User: The target is a DUF3081 domain-containing protein from Pseudoteredinibacter.

Target sequence: MSSPQDRRRILLAAGLIQAHGHQQDGVYHLDQVQLDKGPDGYQICLHYNGVNLNLGFHHTLNSDAANRRELEAFYDRLDRIIKNYS

Starting nanobody, numbered sequentially along the chain: DVQLVESGGGLVQAGGSLRLSCAASGFTSSVSIMYWGRQAPGKGREWVSGIMGIGLFTAYASSVKGRFTISRDNAKNTLYLQMNNLKPEDTALYYCVKIVFYPDPATGRDYELDYWGQGTQVTVSS

Here is the predicted structure of the unmutated complex.
């Protein structure tokens, strides 16, 4: 189960990527992170370094990270975006 | 003293339109998810439509797609639901929900709180 901290930083970072990122074909790009809608529109999807994070409307978060280190690297990237663009 | 107040409900004939508003006040954090739910008499709650971010990420239940449009005005802290081509089965108490994500840097244990409005009644006559 994801923590409130994880969901909060995803939403914060997604907002900054949308605001400051470059948009191409419906995908926002900022600092090696891509932001897109999920296939059915019920999720926001972030992609970084081969890893996906998907946040839904009902306190749901899932990821295809292979291990904890990949997930932590993703969160570190998001934290850096929050720091640099806030 | 955070508050969510829905308005815009009423009695309308089938095929008609209504615009619901949910005015949010007293919130100190801007990181949130908002959605509309509804509850028909004697039935469970049904998720209707939601919005995340500055309006990019919207979603709709299949029963309302193409008929309902969710939007928000960030300057007014107000969430809207434009309901077109209303049907008798849309009759319900419509309520807004705001999930707010709070930092807690003192403890490092961020938290989420769900806030619920009281609802506004929509009645669609045939």
């Amino acid at each position: 189960m994801s923590s409130p901290q994880d969901r909060r930083r995803i939403l914060l970072a997604a907002g900054l990527i949308q605001a400051h990122g470059h948009q191409q074909d419906g995908v926002y790009h900022l600092d090696q992170v891509q932001l897109d809608k999920g296939p059915d529109g019920y999720q926001i999807c972030l992609h970084y370094n081969g890893v996906n994070l998907n946040l839904g409307f009902h306190h749901t978060l899932n990821s295809d990270a292979a291990n904890r280190r990949e997930l932590e690297a993703f969160y570190d990237r998001l934290d850096r975006i929050i720091k640099n663009y806030s | 003293d955070v508050q969510l107040v829905e308005s815009g409900g009423g009695l309308v004939q089938a095929g008609g339109s209504l615009r619901l508003s949910c005015a949010a006040s007293g919130f100190t954090s801007s990181v949130s998810i908002m959605y509309w739910g509804r509850q028909a008499p004697g039935k469970g709650r049904e998720w209707v439509s939601g919005i995340m971010g500055i309006g990019l990420f919207t979603a709709y239940a299949s029963s309302v797609k193409g008929r309902f449009t969710i939007s928000r005005d960030n300057a007014k802290n107000t969430l809207y639901l434009q309901m077109n081509n209303l049907k008798p089965e849309d009759t319900a108490l419509y309520y807004c929900v705001k999930i707010v994500f709070y930092p807690d840097p003192a403890t490092g244990r961020d938290y989420e709180l769900d806030y619920w409005g009281q609802g506004t009644q929509v009645t669609v006559s045939s």

Expert: All structures and binding effects here are computed predictions, with no experimental test behind them.

User: The first step is F57W+F101S+Y102I in the nanobody. Is this variant a tighter or a looser binder than the starting sequence?

Expert: Much looser, by prediction. Originally, binder F57 in CDR2 rests against target L35, K37 and I44, while CDR3's F101 covers R7, R8 and L11 on a target helix and its neighbor Y102 grazes that R8. The variant cannot be placed reliably. Losing the ring at 101 may matter, but the substitutions cannot be separated. The start remains the parent sequence.

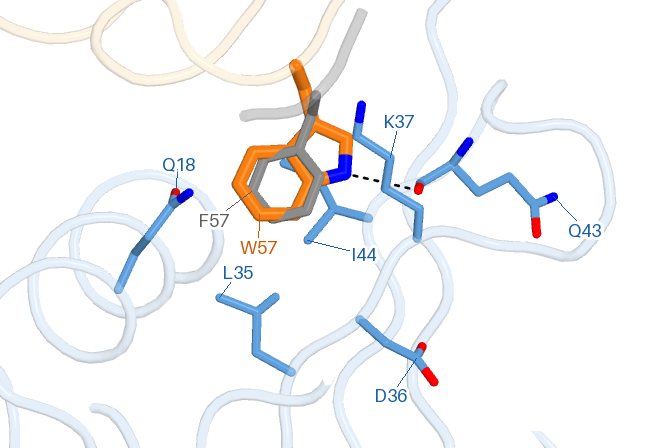
Binder F57W near target L35, K37 and I44, with the old side chain gray, the new one orange and target residues blue. In every panel, a dashed line is a polar contact in that particular model; some don't hold up in repeat predictions, and the text doesn't count them.

User: Assess whether G50L+Y102L damages binding.

Expert: It does; predicted binding suffers, and the pair is dropped. Binder G50 in CDR2 only brushes target F57, as binder Y102 does target R8. Leucine may need room that glycine's position lacks, though there is no dependable model of the bound variant to check.

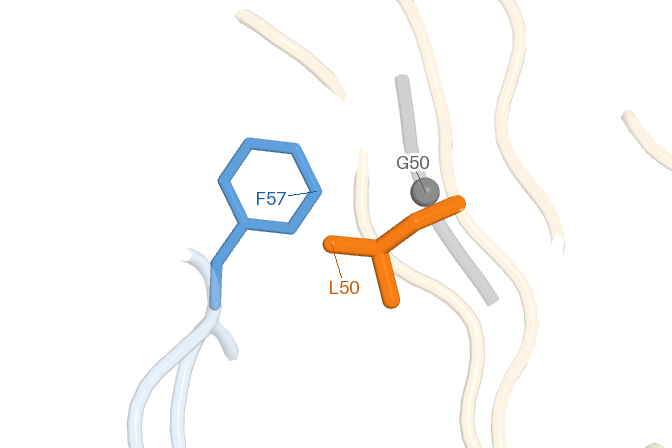
Binder G50L beside target F57.

User: What's the likely effect of L56R+D110K?

Expert: Likely a large loss in binding, so the parent sequence stays. Binder L56 lies against target Q18 and Y28. Binder D110, in CDR3, meets target P4 and Q5 and forms a salt bridge with R8. The new contacts are uncertain, but lysine would plausibly turn that attraction into repulsion.

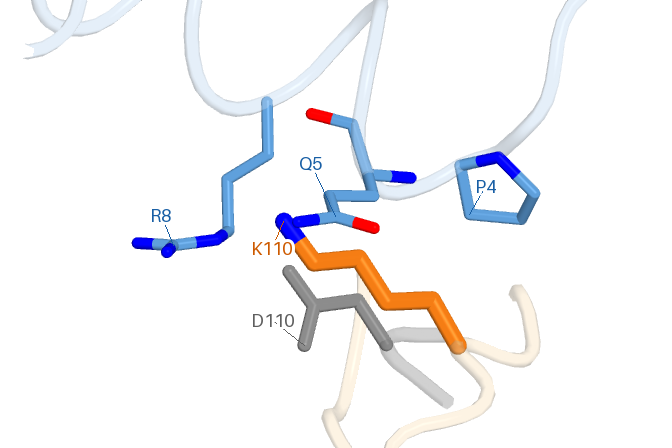
Binder D110K, overlaid on the parent's pose, near target P4, Q5 and R8.

User: I need a binder at least as good as the parent sequence. Does F101Y+P103Y clear that bar?

Expert: Yes, it is predicted to surpass it, and becomes the parent sequence. Binder Y101 keeps a ring against target R7, R8 and L11, adding a hydroxyl that may suit the polar arginines. Binder Y103 touches target R8 less than proline does. Elsewhere, binder M52, F57 and E112 gain packing against target G56, Q18 and R7, respectively, so the benefit could be partly indirect.

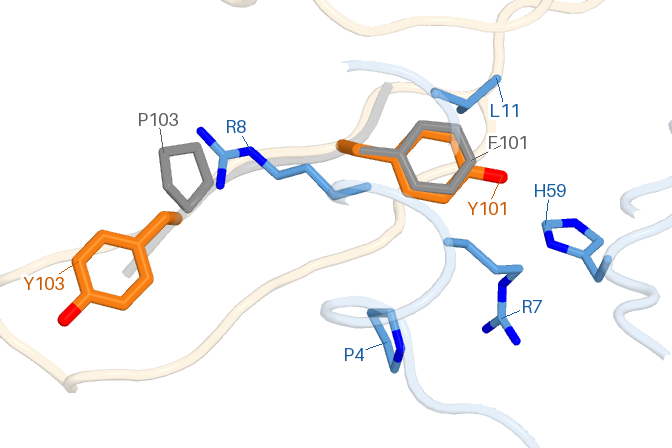
Binder F101Y+P103Y with target P4, R7, R8, L11 and H59.

User: Is M52H+L56V tighter or looser than this new parent sequence?

Expert: Looser, according to the prediction, and it is not kept. In CDR2, M52 spans target L11, I44, L55, G56 and F57, whereas histidine misses L55 and G56. Flexible methionine probably fits this largely nonpolar patch better than a polar ring. Shortening binder L56 also reduces its packing on target Q18 to a graze.

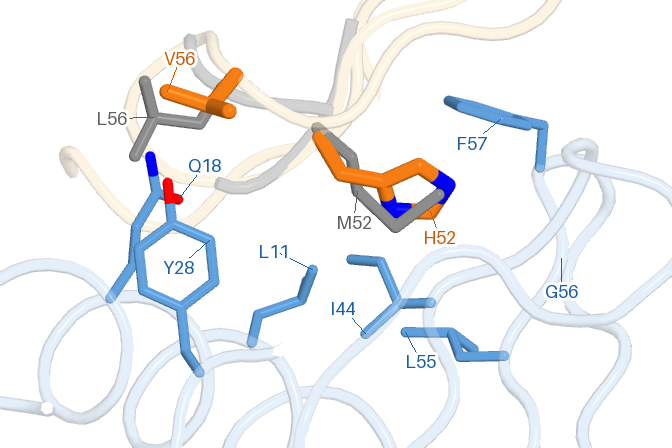
Binder M52H+L56V among target L11, Q18, I44, L55, G56 and F57.

User: Does I99V+Y101W damage binding?

Expert: It doesn't; modeled binding is about level, and the parent sequence is retained. Binder V99 sits against target H59 just as isoleucine does. Binder W101 keeps target R7, R8 and L11, and adds packing on P4 and a hydrogen bond to its backbone. A larger aromatic seems tolerated here, although the added contacts bring the pair no net gain.

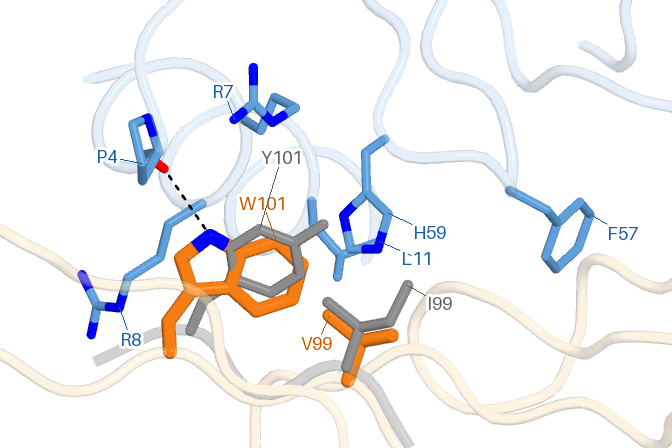
Binder I99V+Y101W with target P4, R7, R8, L11 and H59.

User: What should I expect from Y35R+T58Q+I99Y?

Expert: A large predicted loss, so none is carried forward. In the parent sequence, Y35 skims target F57, T58 makes a backbone hydrogen bond with target K37, and I99 leans on target H59. The variant has no trustworthy bound position. A new charge at 35 or extra bulk at 99 might disturb the fit against that target loop.

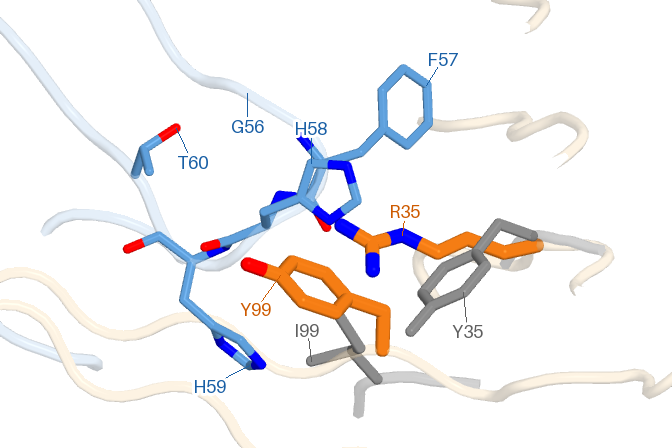
Binder Y35R and I99Y, overlaid on the parent's pose, near target F57, H58 and H59.

User: Does I54P+T58I at least match the parent sequence?

Expert: Yes, its computed binding is better, and both substitutions are kept. Binder I54 only grazes target G15 and Q18, while P54 settles against target L11 and L12, perhaps because proline reshapes CDR2. Binder I58 loses the backbone hydrogen bond to target K37. Meanwhile, binder Y35 gains a hydrogen bond to target H58, and binder L56 a backbone one to target Q18. Binder F57 trades target Q18 and L35 for Q43, and binder W47 leaves target H58. The gain may reflect this whole rearrangement.

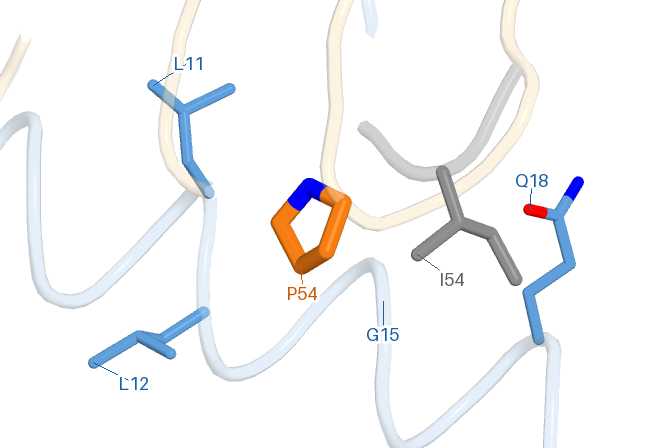
Binder I54P beside target L11, L12, G15 and Q18.

User: Does I51T+E112R make a tighter or a looser binder?

Expert: A far looser one in the prediction, so the parent sequence stands. Binder E112 in CDR3 forms a salt bridge with target R7, hydrogen bonds to H59 and rests on P4 and H59. Binder I51 hardly reaches target F57. Repulsion between the new arginine and target R7 is a reasonable suspect, though the variant's placement is unresolved.

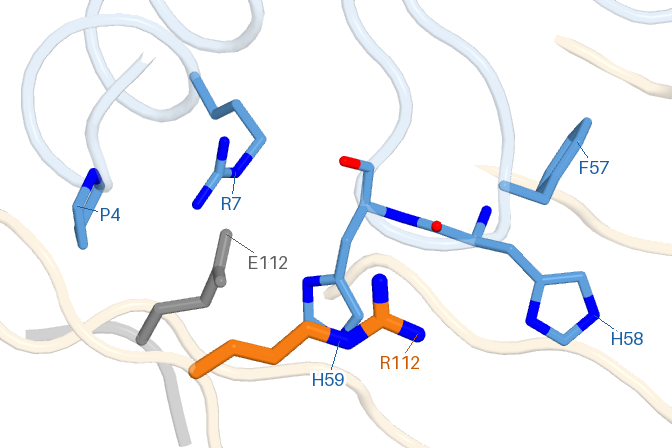
Binder E112R, overlaid on the parent's pose, near target P4, R7 and H59.

User: Assess whether M34W+Y103W harms binding.

Expert: It does; predicted binding suffers badly, and the pair is discarded. Binder M34 and Y103 lightly touch target F57 and R8, respectively, and neither tryptophan finds a lasting contact. Packing shifts elsewhere, and the hydrogen bonds from binder Y35 and L56 to target H58 and Q18 disappear. The added bulk may act indirectly, by displacing the binder's loops.

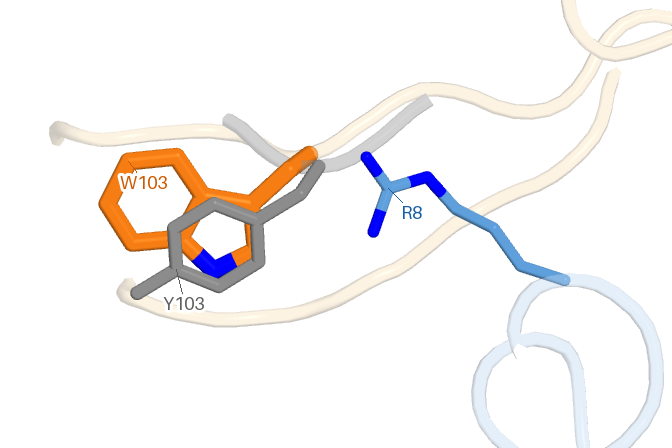
Binder Y103W beside target R8.

User: What's the likely effect of Y101F+D110Q?

Expert: Likely a large loss, leaving the parent sequence unchanged. Binder Q110 gives up the salt bridge with target R8, instead meeting target L12 and I82 and hydrogen bonding to D79. The binder's ring at 101 exchanges target R7 for L12, and binder Y35 loses target H58. This suggests a shifted binding position whose new contacts fail to replace the old.

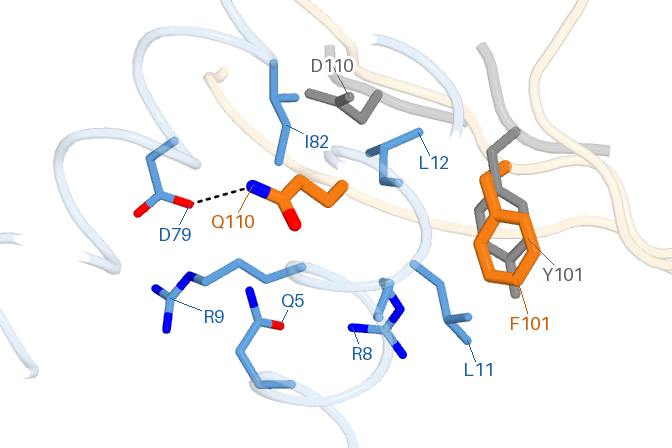
Binder Y101F+D110Q, with the old binder overlaid on the new pose, near target R8, L11, L12, D79 and I82.

User: With the parent sequence as the bar, does S32T+M34E+L56G clear it?

Expert: Yes, it is predicted to surpass it, and all three substitutions go forward. In CDR1, T32 gains a faint touch on target L11, and E34 stays as marginal to target F57 as methionine. Binder G56 loses the backbone hydrogen bond to target Q18. These contacts explain little. Loop adjustment may help, since binder M52 now reaches target Q43 and binder I58 gains a backbone hydrogen bond to target K37.

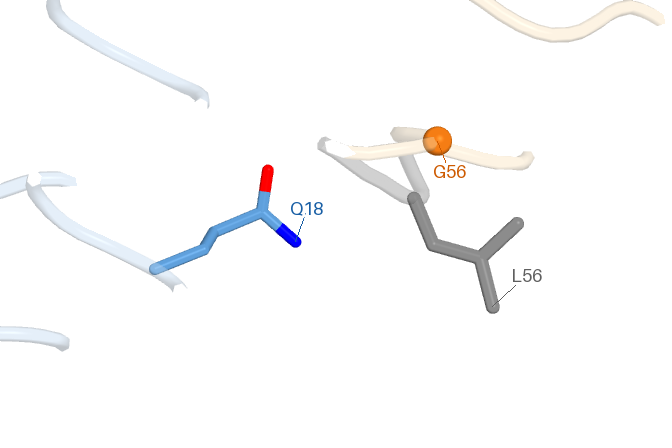
Binder L56G beside target Q18.

User: Relative to that parent sequence, is M52F+I58D tighter or looser?

Expert: Much looser, as modeled, and it is set aside. Binder F52 meets the same target residues as methionine, and binder D58 keeps the backbone hydrogen bond while adding a salt bridge to target K37. Binder F57 swaps target Q43 for Q18. The contacts do not account for the loss, and a new salt bridge evidently guarantees nothing.

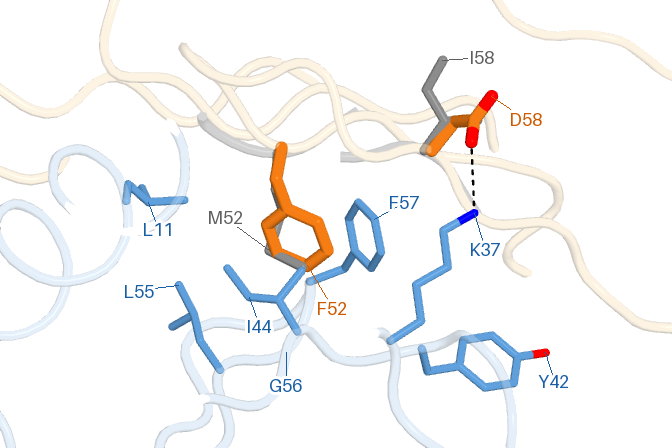
Binder M52F+I58D among target L11, K37, I44, L55 and F57.

User: Does Y101F+Y103P, which restores the starting residues there, damage binding?

Expert: It does; computed binding falls sharply, so both tyrosines stay. Binder F101 still covers target R7, R8 and L11, and P103 sits more closely on that R8, so the contacts offer no clear cause. The result agrees with the earlier step that introduces the tyrosines, without showing which one matters.

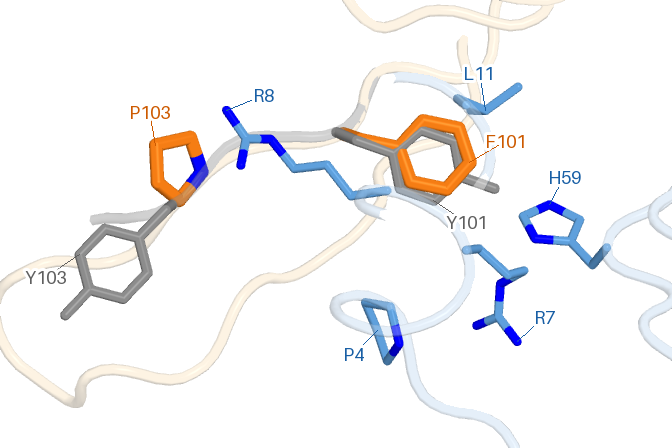
Binder Y101F+Y103P with target P4, R7, R8, L11 and H59.

User: What is T32L+D110S likely to do?

Expert: It is expected to weaken binding greatly, and is not adopted. Binder S110 merely brushes target P4, losing aspartate's packing on Q5 and salt bridge with R8. Binder L32 gains target R8 and L11, and binder Y101 gains target P4, but binder V31 loses target R8, L11 and L12. Both the missing charge and a displaced CDR1 could contribute.

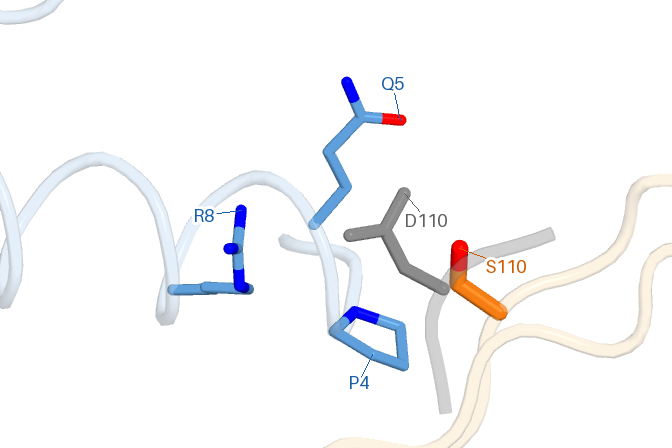
Binder D110S near target P4, Q5 and R8.

User: Is F57V+I99L at least as good as the parent sequence?

Expert: No, it is predicted to fall far short, and the parent sequence holds. Binder V57 retains target K37 and I44 but loses Q43, while binder L99 still meets target H59. Valine probably covers too little of the surface under the ring, although altered branching at 99 may also cost something.

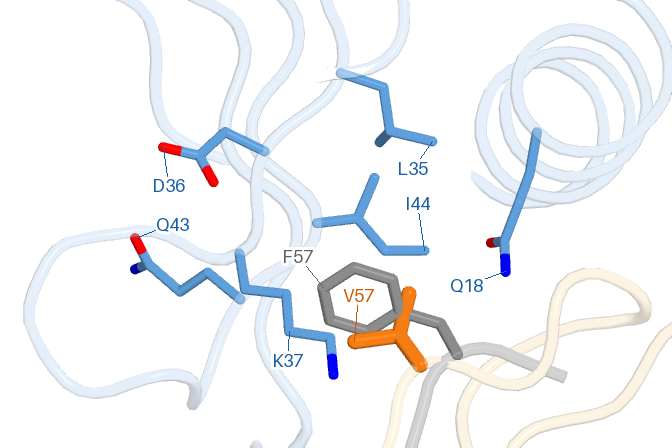
Binder F57V near target K37, Q43 and I44.

User: Is A106S+D114E a tighter or a looser binder?

Expert: Neither; predicted affinity roughly matches the parent sequence, which stays. In CDR3, position 106 has no persistent target contact with either residue, and E114 preserves aspartate's hydrogen bond to target H59. Binder P54 gains packing on target L12, while binder M52 loses target Q43, and binder I58 and E112 lose hydrogen bonds to target K37 and H59, with little apparent net effect.

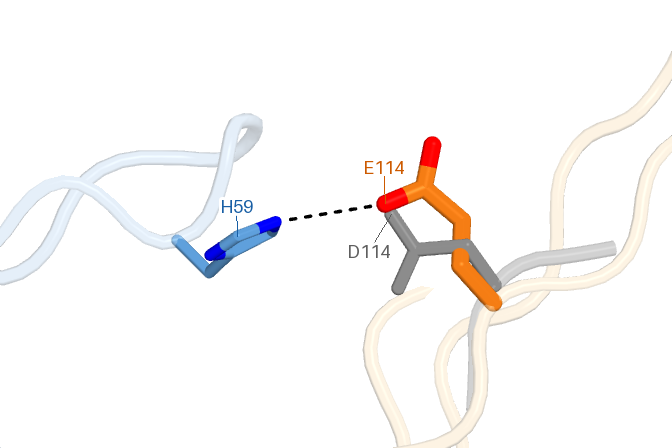
Binder D114E beside target H59.

User: Assess whether A106V+D114E damages binding.

Expert: It doesn't; modeled binding is stable, and the parent sequence is again retained. Binder V106 also finds no steady partner, E114 still hydrogen bonds to target H59, and binder M52 loses target Q43. Together, these steps suggest that either acidic side chain serves at 114.

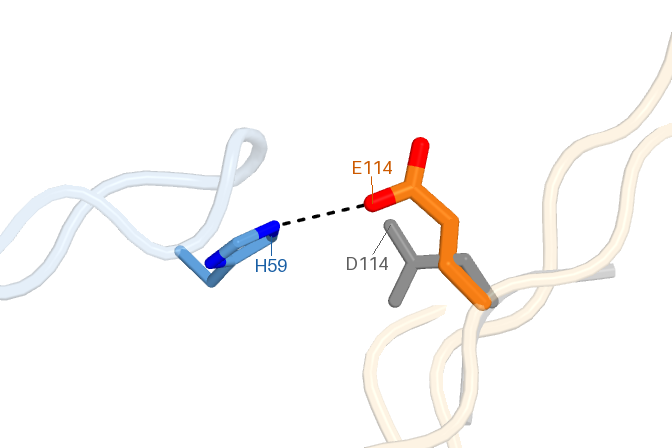
Binder D114E next to target H59.

User: What's the likely effect of Y101D+Y103W?

Expert: Likely a large loss in binding, so neither is kept. Binder Y101 lies across target R7, R8 and L11, with binder Y103 at the edge of that R8, and the variant yields no convincing complex. Aspartate might seem suited to arginines, but it lacks a ring's packing surface. Tryptophan at 103, also present in an earlier losing step, could contribute too.

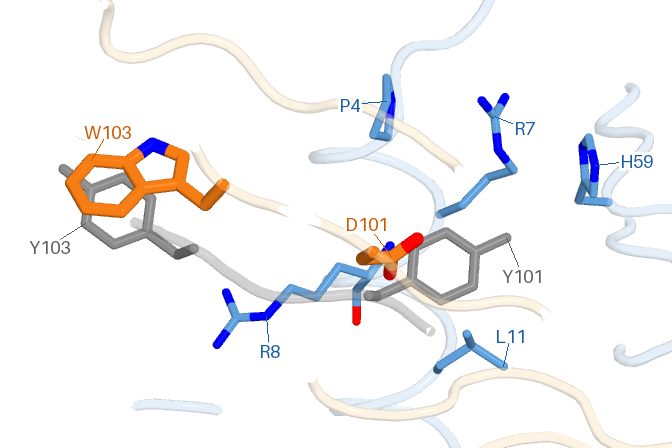
Binder Y101D+Y103W, overlaid on the parent's pose, near target R7, R8 and L11.

User: Which design comes out best, and what does this target want from a binder?

Expert: The best combines F101Y+P103Y, I54P+T58I and S32T+M34E+L56G. It is predicted to bind far better than the start, with a confidently modeled interface.

Final sequence: DVQLVESGGGLVQAGGSLRLSCAASGFTSSVTIEYWGRQAPGKGREWVSGIMGPGGFIAYASSVKGRFTISRDNAKNTLYLQMNNLKPEDTALYYCVKIVYYYDPATGRDYELDYWGQGTQVTVSS

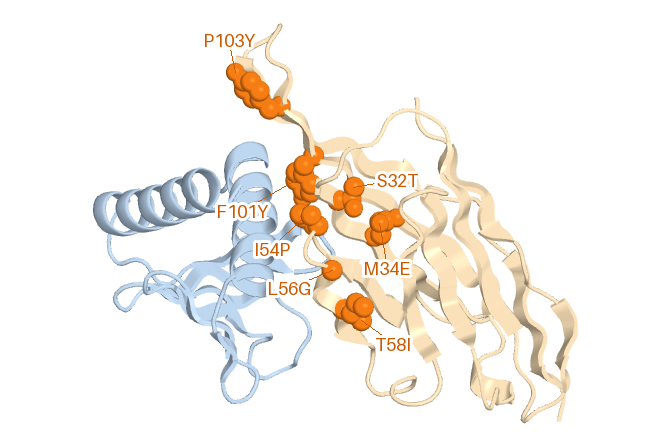
The whole final complex, with the target pale blue, the binder pale orange and side chains that differ from the start as orange spheres.

At the target's N-terminal helix, the predictions favor acidic residues beside aromatic packing. Binder D110 and E112 pair with target R8 and R7, while binder Y101 covers both arginines and target L11, supported by binder V31. Tyrosines at 101 and 103 are favored as a pair, and tryptophan at 101 is tolerated alongside I99V.

Across the target's strands and loops, they favor flexible, nonpolar M52 and aromatic F57 on the binder, both touching target I44, with binder W47 and A59 against target Y42 and F57. Target H58 takes a hydrogen bond from binder Y35, and target H59 is met by an aliphatic residue at binder 99 and an acid at 114. Binder 106 accepts the small residues tried.

The predictions argue against removing or reversing the charge at binder 110, reversing it at 112, losing the rings at 57 or 101, putting rings at 52, and adding bulk at 34, 50 or 99. Each warning comes from combined substitutions, so it remains an inference about the individual position.